Scientist: The target is the HPr family phosphocarrier protein from Deltaproteobacteria bacterium, and the binder is a nanobody, numbered sequentially along the chain shown.
Target sequence: MQTIERELTVLNKFGLHARSAATIVKELNKYKSKVVLKKGDAVVDGKSILDIITLNCPKGSRIVAEITGEDAADAIKALTELFANRFGEE
Starting nanobody, our first template: QVQLVESGGGLVQAGGSLKVSCAASGRTLSNYVVAWFRQAPGKEREFVSGIFRSGYTVYADSVKGRFTISRDNTKNTVSLQMDSLKPEDTAVYYCAASESKDTGLREEGDLDYWGQGTQVTVSS

Computed backbone of the complex, before any changes:
């Protein structure tokens, strides 16, 4: 069982909103690992669209992803690419 | 290129405490993810502790409960308070940092800038 932490920056124009949250959840559901997203004191399920939106992450926000599981390395790589590519948005 | 400077290393008896500090020349460390690594003679460099820009902290299992990493924005430093030191904590301690927008801190490849290291020696 492996835990990986990575700080990610929200780069897309509209931030983590319904569309980008859905993109995140769709990708992360491919992996068995548990995913937790953290901002300040808030800790939410990275596989829940509502939880991600509640985190309130406009452009420029920094969050920490904590991923636990045997496929954690693959999950964090995929998530990192989504953030880097702005979830396919502007 | 940013230079990282470690300070505070030395010789201490087992059970003692020591604080090492890291500063960046000309740059604000609050914009960096910062981690401490250590290397004992004949061993690979290993992760000790790190702190994200958000303030979230991470520790290797071997140091949890004994070491505390913190930022001091007033002094522009990141420090590692090391309590309950053991002879196996003897190593050169390296400060490392990255300002990349997405990064971890547990692997050497996560960090772009490295200090020269400070020696910590824990005697029996």
């Amino acid at each position: 069982m492996q835990t990986i932490e990575r700080e990610l920056t929200v780069l897309n124009k509209f931030g983590l909103h319904a569309r980008s949250a859905a993109t995140i959840v769709k990708e992360l559901n491919k992996y068995k690992s548990k995913v937790v997203l953290k901002k300040g004191d808030a800790v939410v399920d990275g596989k829940s669209i509502l939880d991600i939106i509640t985190l309130n992450c406009p452009k420029g926000s920094r969050i920490v992803a904590e991923i636990t599981g045997e496929d954690a390395a693959d999950a964090i790589k995929a998530l990192t690419e989504l953030f880097a590519n702005r979830f396919g948005e502007e | 290129q940013v230079q990282l400077v470690e300070s505070g290393g030395g010789l201490v008896q087992a059970g003692g405490s020591l604080k090492v500090s890291c500063a960046a020349s000309g740059r604000t460390l609050s914009n960096y993810v910062v981690a401490w690594f250590r290397q004992a003679p004949g061993k690979e460099r290993e992760f000790v502790s790190g702190i994200f820009r958000s303030g979230y902290t991470v520790y290797a299992d071997s140091v949890k409960g004994r070491f505390t990493i913190s930022r001091d924005n007033t002094k522009n430093t990141v420090s590692l308070q090391m309590d309950s030191l053991k002879p196996e904590d003897t190593a050169v301690y390296y400060c490392a940092a990255s300002e990349s927008k997405d990064t971890g801190l547990r692997e050497e490849g996560d960090l772009d800038y490295w200090g020269q290291g400070t020696q910590v020696t824990v005697s029996s």
Structures and binding outcomes alike are computed here: each mutant is judged from a modelled complex and how well its interface scores, not from a measurement.

Scientist: The first swap is p.Asp102Phe, in CDR3. The template's Asp102 packs against the target's Leu8 and makes no other contact. Can p.Asp102Phe be regarded as beneficial for engagement of the target?

Colleague: Yes, it is predicted to be beneficial, and by a large margin, so Phe102 enters the template. The new side chain still packs on the target's Leu8 and now also reaches Thr9, Leu11, Thr80, Phe83 and Ala84. The likely reason is that a large aromatic ring suits this mostly nonpolar patch better than a small charged group does.

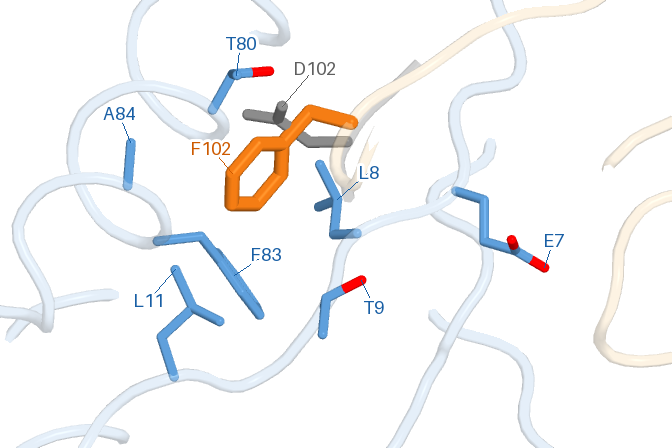
Close-up of p.Asp102Phe, with the old side chain in gray, the new one in orange and the target's residues, among them Leu8, Leu11, Thr80 and Phe83, in blue. Here and below, any dashes link polar atoms that lie close in one sampled model; a bond that most other predictions lack is treated as absent in the text.

Scientist: Next is p.Val33Ser in CDR1. Val33 only grazes the target's Glu7. In what direction, if any, would this swap move binding to the target?

Colleague: No direction; predicted binding stays about where it was, and the template keeps Val33. Ser33 grazes Glu7 just as lightly. The model does lose the hydrogen bond from the binder's Arg53 backbone to Glu7, yet the ranking hardly responds. A position with so little contact probably has little to give or lose when one small side chain replaces another.

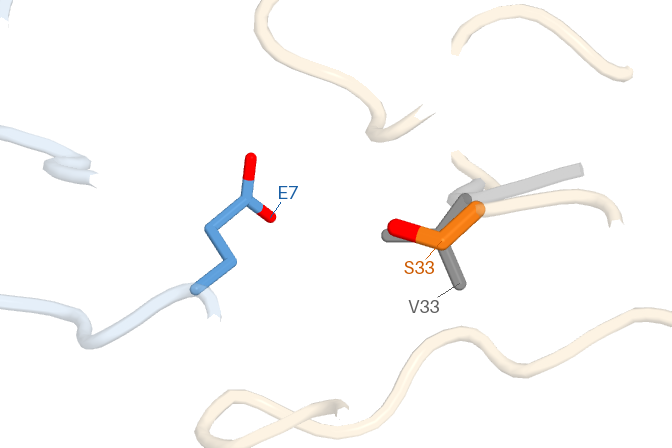
Close-up of p.Val33Ser beside the target's Glu7.

Scientist: Now p.Gly104His, in CDR3. Gly104 has no side chain and makes only slight contact with the target's Glu5 and Arg6. Rate p.Gly104His as positive, negative, or null for affinity.

Colleague: Negative, most likely, and the predicted drop is large, so Gly104 stays. The model finds no dependable placement for this mutant, which leaves no new contacts to interpret. One inference is that the spot beside Glu5 and Arg6 has little room for a bulky side chain.

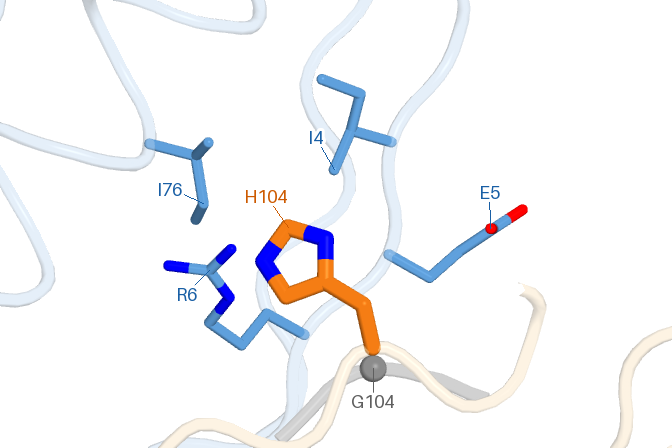
Close-up of p.Gly104His laid onto the earlier design's pose, with the target's Ile4, Glu5, Arg6 and Ile76.

Scientist: The next mutant carries two CDR2 swaps, p.Phe52Asn and p.Tyr56Trp. Phe52 packs on the target's Glu5, Arg6, Glu7 and Val64. Tyr56 packs on Lys38 and Val64 and hydrogen-bonds to Lys38 and Glu66. If this variant were made, would it lose grip on the target?

Colleague: Yes, its grip is predicted to loosen greatly, and the template keeps both residues. Neither new side chain settles into a pose worth reading. Asparagine is smaller and more polar than phenylalanine, and tryptophan lacks tyrosine's hydroxyl, so either swap could plausibly cost contacts. Made together, they can't be told apart.

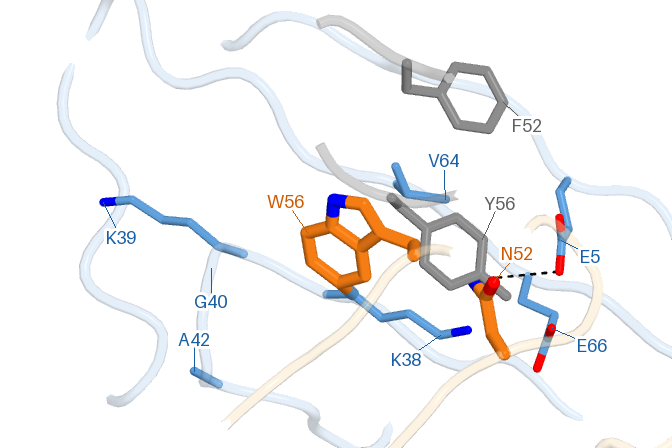
Close-up of p.Tyr56Trp and p.Phe52Asn, with target residues including Glu5, Lys38, Val64 and Glu66.

Scientist: Another pair: p.Arg53Lys in CDR2 with p.Gly104Trp in CDR3. Arg53 forms a salt bridge with the target's Glu7, hydrogen-bonds to it through its backbone, and packs on Arg62 despite the like charge there. Gly104 still only brushes Glu5 and Arg6. Can the pair be regarded as beneficial for engagement of the target?

Colleague: No, it is predicted to be detrimental, again by a wide margin, and neither swap is kept. The modelled interface is too uncertain to show what Lys53 or Trp104 would touch. Lysine keeps the positive charge, so the bulk of tryptophan at 104 is a reasonable suspect, but this mutant doesn't isolate it.

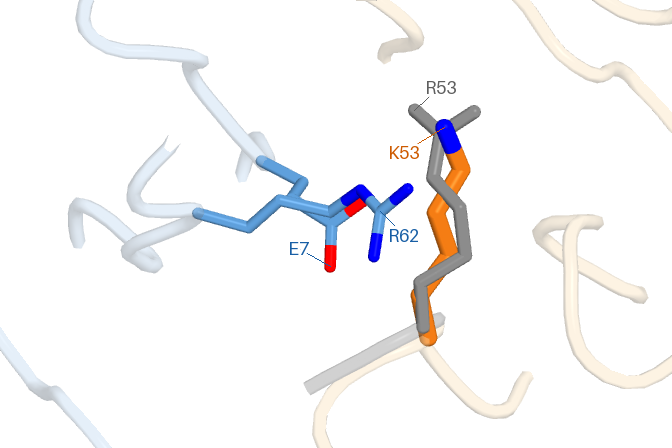
Close-up of p.Arg53Lys near the target's Glu7 and Arg62.

Scientist: Then p.Ser54Thr, in CDR2. Ser54 contributes a hydrogen bond from its backbone to the target's Glu7, while its side chain makes no noted contact. In what direction, if any, would p.Ser54Thr move binding to the target?

Colleague: Upward, by a plain predicted step, and Thr54 joins Phe102 in the template. The backbone hydrogen bond to Glu7 remains, and the side chain now packs on Glu7, Arg62 and Val64. Threonine's extra methyl group probably supplies that added contact while keeping the residue small.

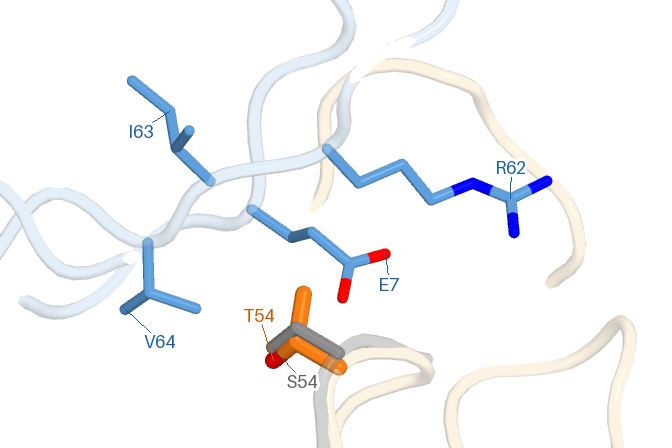
Close-up of p.Ser54Thr, with the target's Glu7, Arg62, Ile63 and Val64.

Scientist: Two CDR3 swaps together now: p.Phe102Lys and p.Gly104Phe. Phe102 lies against the target's Leu8, Thr9, Leu11, Thr80, Phe83 and Ala84; Gly104 has its usual light touch on Glu5 and Arg6. Rate the pair as positive, negative, or null for affinity.

Colleague: Negative, most likely, with a large predicted loss, so the template is unchanged. No trustworthy contacts emerge for either new residue. A charged lysine is a poor match for the nonpolar patch under Phe102, and a phenylalanine at 104 brings bulk to a tight spot. Either could be enough, and the pair doesn't say which.

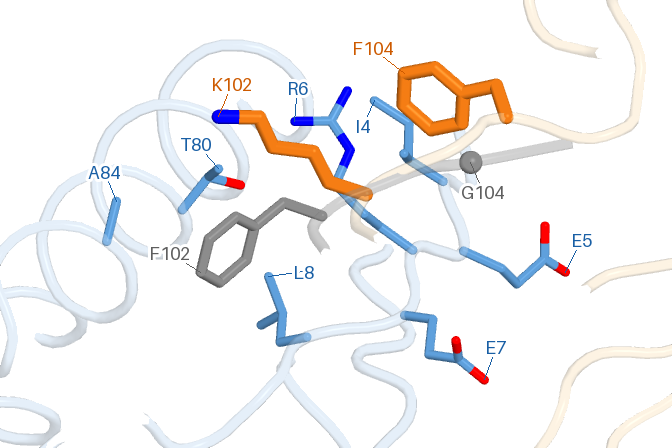
Close-up of p.Phe102Lys and p.Gly104Phe, with target residues including Glu5, Arg6, Leu8 and Thr80.

Scientist: Back to CDR2 with p.Arg53Tyr on its own. Arg53 has its salt bridge and backbone hydrogen bond to the target's Glu7, and it packs on Glu7 and Arg62. If the p.Arg53Tyr variant were made, would it lose grip on the target?

Colleague: Yes, its grip is predicted to loosen greatly, so Arg53 stays. Here the contacts can be read. Tyr53 keeps the backbone hydrogen bond and still packs on Glu7 and Arg62, but the salt bridge is gone. Nearby, the binder's Thr54 gains a hydrogen bond to Glu7 and loses its packing on Glu7 and Val64. Losing the positive charge opposite Glu7 is the likeliest cause.

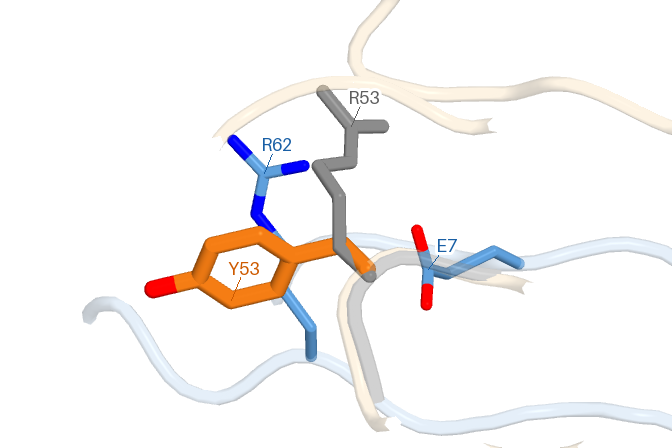
Close-up of p.Arg53Tyr, with the target's Glu7 and Arg62.

Scientist: p.Gly104Val puts a branched, nonpolar side chain at that CDR3 glycine, which lightly touches the target's Glu5 and Arg6. Can it be regarded as beneficial for engagement of the target?

Colleague: No, it is predicted to be strongly detrimental, and Gly104 is retained. Once more the modelled placement is too unsure to give contacts. Since this swap stands alone, the loss belongs to position 104 itself, and it suggests that even a mid-sized side chain is too much there.

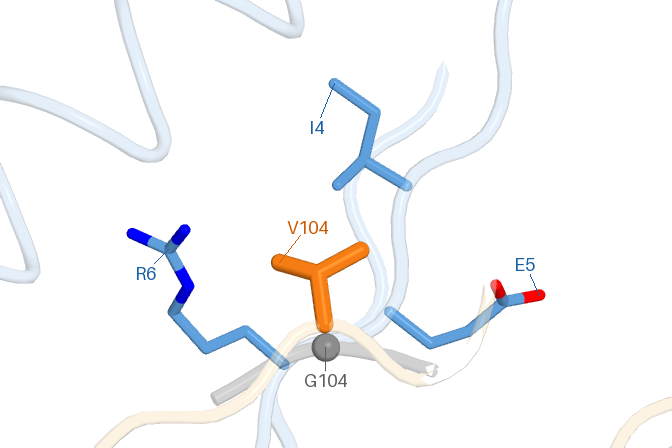
Close-up of p.Gly104Val, with the target's Ile4, Glu5 and Arg6.

Scientist: What about p.Phe102Val in CDR3? It stays nonpolar but is smaller than the phenylalanine that covers the target's Leu8, Thr9, Leu11, Thr80, Phe83 and Ala84. In what direction, if any, would it move binding to the target?

Colleague: Downward, and far, by prediction; Phe102 remains in the template. The model gives no reliable pose for Val102. Being nonpolar seems not to be enough: valine is probably too short to cover a patch that wide.

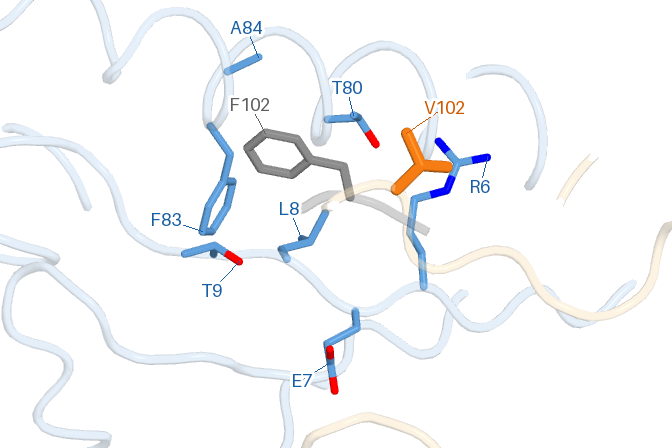
Close-up of p.Phe102Val laid onto the earlier design's pose, with target residues including Leu8, Thr9, Phe83 and Ala84.

Scientist: And p.Phe102Gly, which removes that side chain and whatever it does against the same six target residues? Rate it as positive, negative, or null for affinity.

Colleague: Negative, most likely, and the predicted fall is large, so this swap is dropped too. There is no settled interface to describe. Glycine has no side chain to offer the patch around Leu8 and Phe83, which is probably explanation enough.

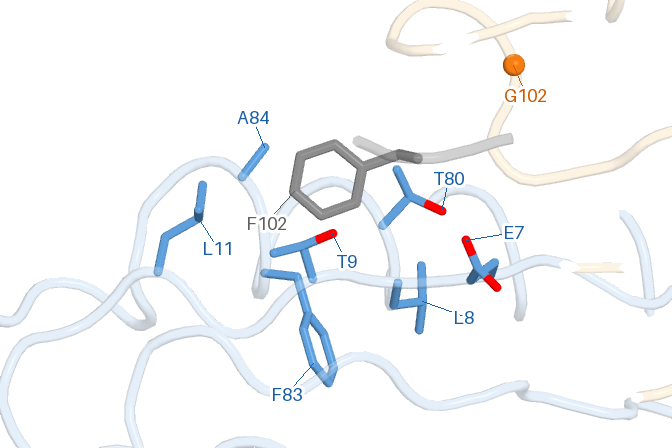
Close-up of p.Phe102Gly laid onto the earlier design's pose, with target residues including Leu8, Leu11, Thr80 and Phe83.

Scientist: The next mutant combines p.Tyr56Asn in CDR2 with p.Ser98Gly in CDR3. Tyr56 packs on the target's Lys38 and Val64 and hydrogen-bonds to Lys38 and Glu66. Ser98 has no steady contact with the target. If this variant were made, would it lose grip on the target?

Colleague: No, its grip is predicted to tighten, by a plain margin, and both swaps enter the template. Asn56 still packs on Lys38 and Val64, and its side chain trades the old hydrogen bonds for one to the backbone of Gly40. Gly98 touches nothing steadily, while the binder's Thr54 adds packing on Ile63. Asparagine's small polar side chain may suit this edge, but the pair doesn't show how much either swap contributes.

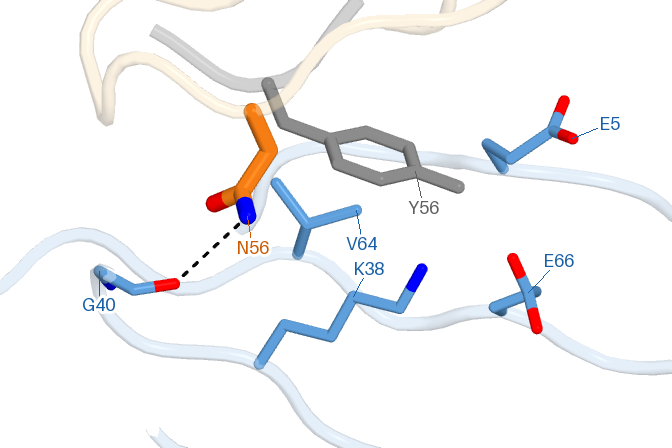
Close-up of p.Tyr56Asn, with the target's Glu5, Lys38, Gly40, Val64 and Glu66.

Scientist: Next, p.Val33Tyr in CDR1 together with p.Phe102His in CDR3. Val33 barely reaches the target's Glu7, whereas Phe102 packs on Leu8, Thr9, Leu11, Thr80, Phe83 and Ala84. Can this pair be regarded as beneficial for engagement of the target?

Colleague: No, it is predicted to be detrimental, and heavily so; the template holds. Neither new side chain can be placed with confidence. Histidine is aromatic but smaller and more polar than phenylalanine, so it may serve the nonpolar patch poorly. The larger Tyr33 could also be to blame, and nothing here separates them.

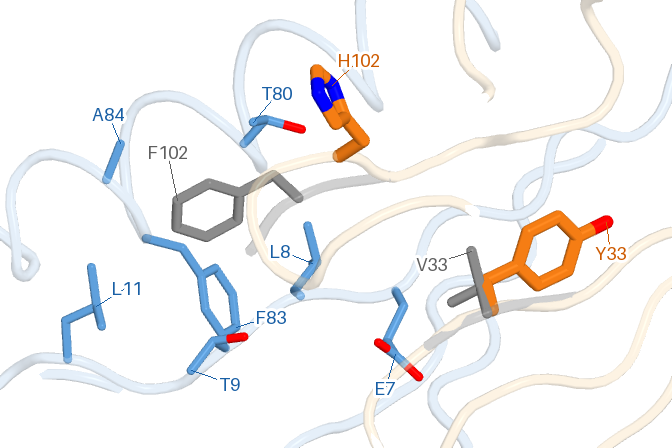
Close-up of p.Phe102His and p.Val33Tyr laid onto the earlier design's pose, with target residues including Glu7, Leu8, Leu11 and Phe83.

Scientist: Another CDR3 pair: p.Phe102Met and p.Thr103Pro. Phe102 has the same six partners as before, and Thr103 shares a backbone-to-backbone hydrogen bond with the target's Glu7. In what direction, if any, would the pair move binding to the target?

Colleague: Downward, by a plain predicted step rather than a collapse, so neither swap is adopted. Met102 packs on all six target residues and adds a backbone hydrogen bond to Arg6. Pro103 keeps the bond with Glu7 and packs on it as well. What disappears is a backbone-to-backbone hydrogen bond between the binder's Lys101 and the target's Thr9. That loss may outweigh the gains, though the contacts don't settle it, nor which swap is responsible.

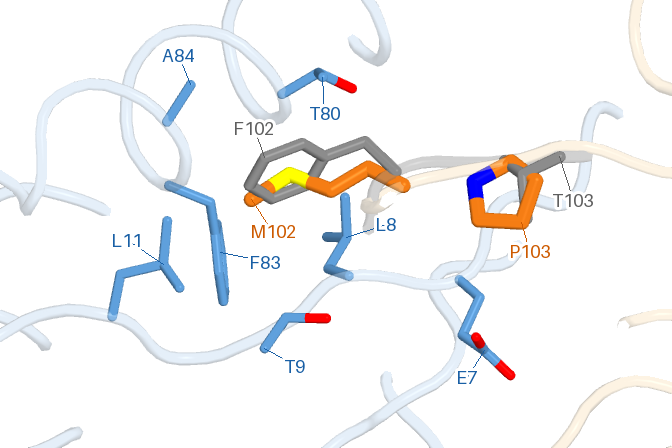
Close-up of p.Phe102Met and p.Thr103Pro, with target residues including Glu7, Leu8, Thr9 and Phe83.

Scientist: p.Gly104Ala is the smallest side chain one can add at that glycine beside the target's Glu5 and Arg6. Rate it as positive, negative, or null for affinity.

Colleague: Negative, most likely, and the predicted loss is large even so. Gly104 stays, and the model offers no dependable contacts for Ala104. If a single methyl group is too much, the position probably has almost no space to spare, or the loop needs glycine's flexibility.

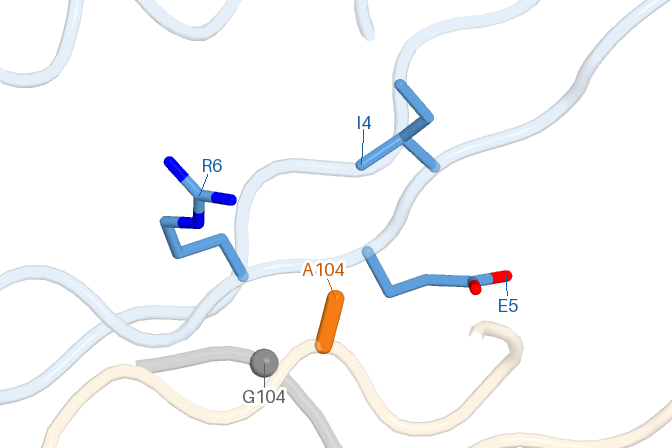
Close-up of p.Gly104Ala, with the target's Ile4, Glu5 and Arg6.

Scientist: Now p.Arg106Tyr, also in CDR3. Arg106 makes a salt bridge with the target's Glu5. If the p.Arg106Tyr variant were made, would it lose grip on the target?

Colleague: Yes, its grip is predicted to loosen greatly, and Arg106 is kept. Tyr106 makes only faint contact with Thr3 and Glu5. Elsewhere in the binder, Phe52 stops packing on Arg6 and Phe102 stops packing on Thr9. Tyrosine is uncharged, so the lost salt bridge with Glu5 is the likely root of it.

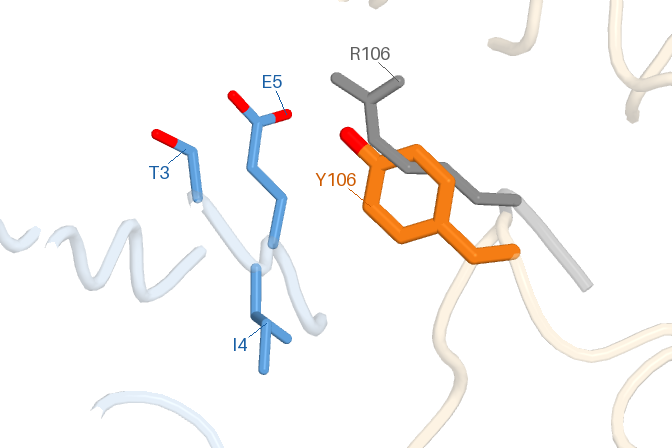
Close-up of p.Arg106Tyr, with the target's Thr3, Ile4 and Glu5.

Scientist: The next mutant joins p.Thr54His in CDR2 with p.Lys101Tyr in CDR3. Thr54 packs on the target's Glu7, Arg62, Ile63 and Val64 and hydrogen-bonds to Glu7 through its backbone. Lys101 hydrogen-bonds to Thr9, also through its backbone. Can the pair be regarded as beneficial for engagement of the target?

Colleague: No, it is predicted to be detrimental by a large margin, and the template stays as it is. No clear interface forms in the model. Histidine is bulkier than threonine and may not fit so close to the target, but the change at 101 came with it, so the cause stays open.

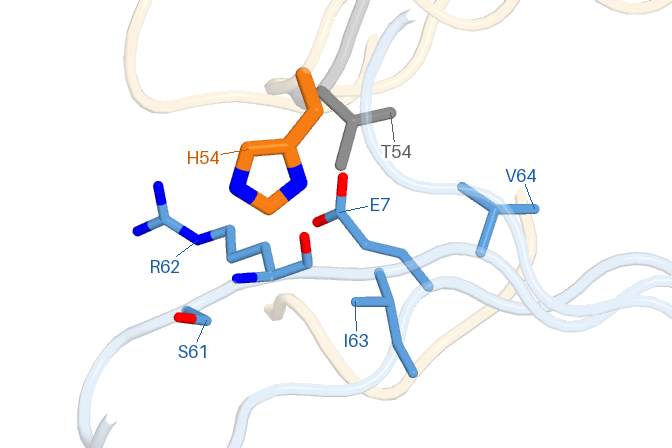
Close-up of p.Thr54His laid onto the earlier design's pose, with target residues including Glu7, Arg62, Ile63 and Val64.

Scientist: p.Asn56Met revisits CDR2. Asn56 packs on the target's Lys38 and Val64, and its side chain hydrogen-bonds to the backbone of Gly40. In what direction, if any, would this swap move binding to the target?

Colleague: Downward, by a plain predicted step, so Asn56 stays. Met56 still packs on Lys38 and Val64, but the hydrogen bond to Gly40 is gone. Methionine's nonpolar side chain can't replace that bond, which probably accounts for the loss.

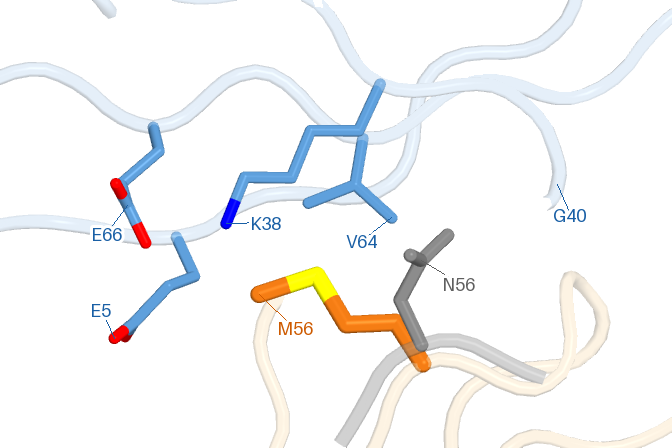
Close-up of p.Asn56Met, with the target's Glu5, Lys38, Gly40, Val64 and Glu66.

Scientist: Which design comes out on top overall?

Colleague: The template as it now stands: the starting nanobody plus p.Asp102Phe, p.Ser54Thr, p.Tyr56Asn and p.Ser98Gly. It is predicted to bind far better than the start, with a confidently modelled interface.
Best design: QVQLVESGGGLVQAGGSLKVSCAASGRTLSNYVVAWFRQAPGKEREFVSGIFRTGNTVYADSVKGRFTISRDNTKNTVSLQMDSLKPEDTAVYYCAAGESKFTGLREEGDLDYWGQGTQVTVSS

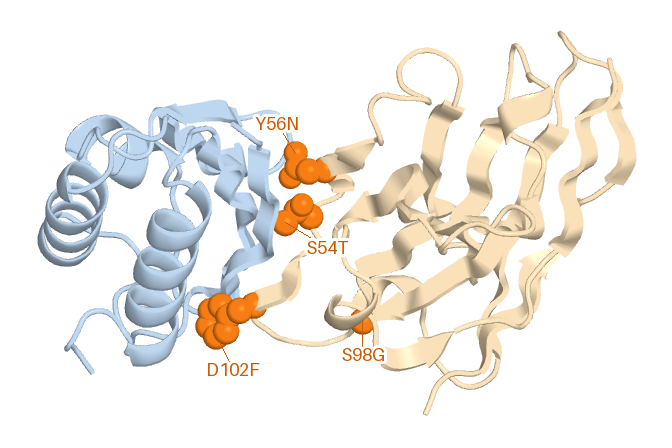
The whole final complex, with the target in pale blue, the binder in pale orange and the side chains that differ from the start as orange spheres.

Scientist: So what does this target want from a binder?

Colleague: The predictions favor a large nonpolar side chain at 102, set against the target's Leu8, Leu11, Thr80, Phe83 and Ala84. Phenylalanine does best; valine and glycine each fail alone. Methionine keeps the contacts but ranks lower in a pair, and lysine and histidine were also tried only in pairs.

They favor arginine at 53 and 106, facing the target's Glu7 and Glu5. Tyrosine fails at both, and lysine at 53 has no clean test. At 104 they favor glycine alone: valine, histidine and even alanine each cost a great deal.

At 54, a small threonine that packs beside Glu7 and Val64 looks better than serine. At 56, asparagine bonded to Gly40 looks better than methionine, though its gain over tyrosine arrived together with p.Ser98Gly. Phe52 packs broadly on the target's strands and seems worth keeping, but it was only ever changed along with Tyr56. Position 33 matters little, at least for serine.

What the predictions advise against, then, is any side chain at 104, a small one at 102, and the loss of positive charge opposite Glu5 or Glu7.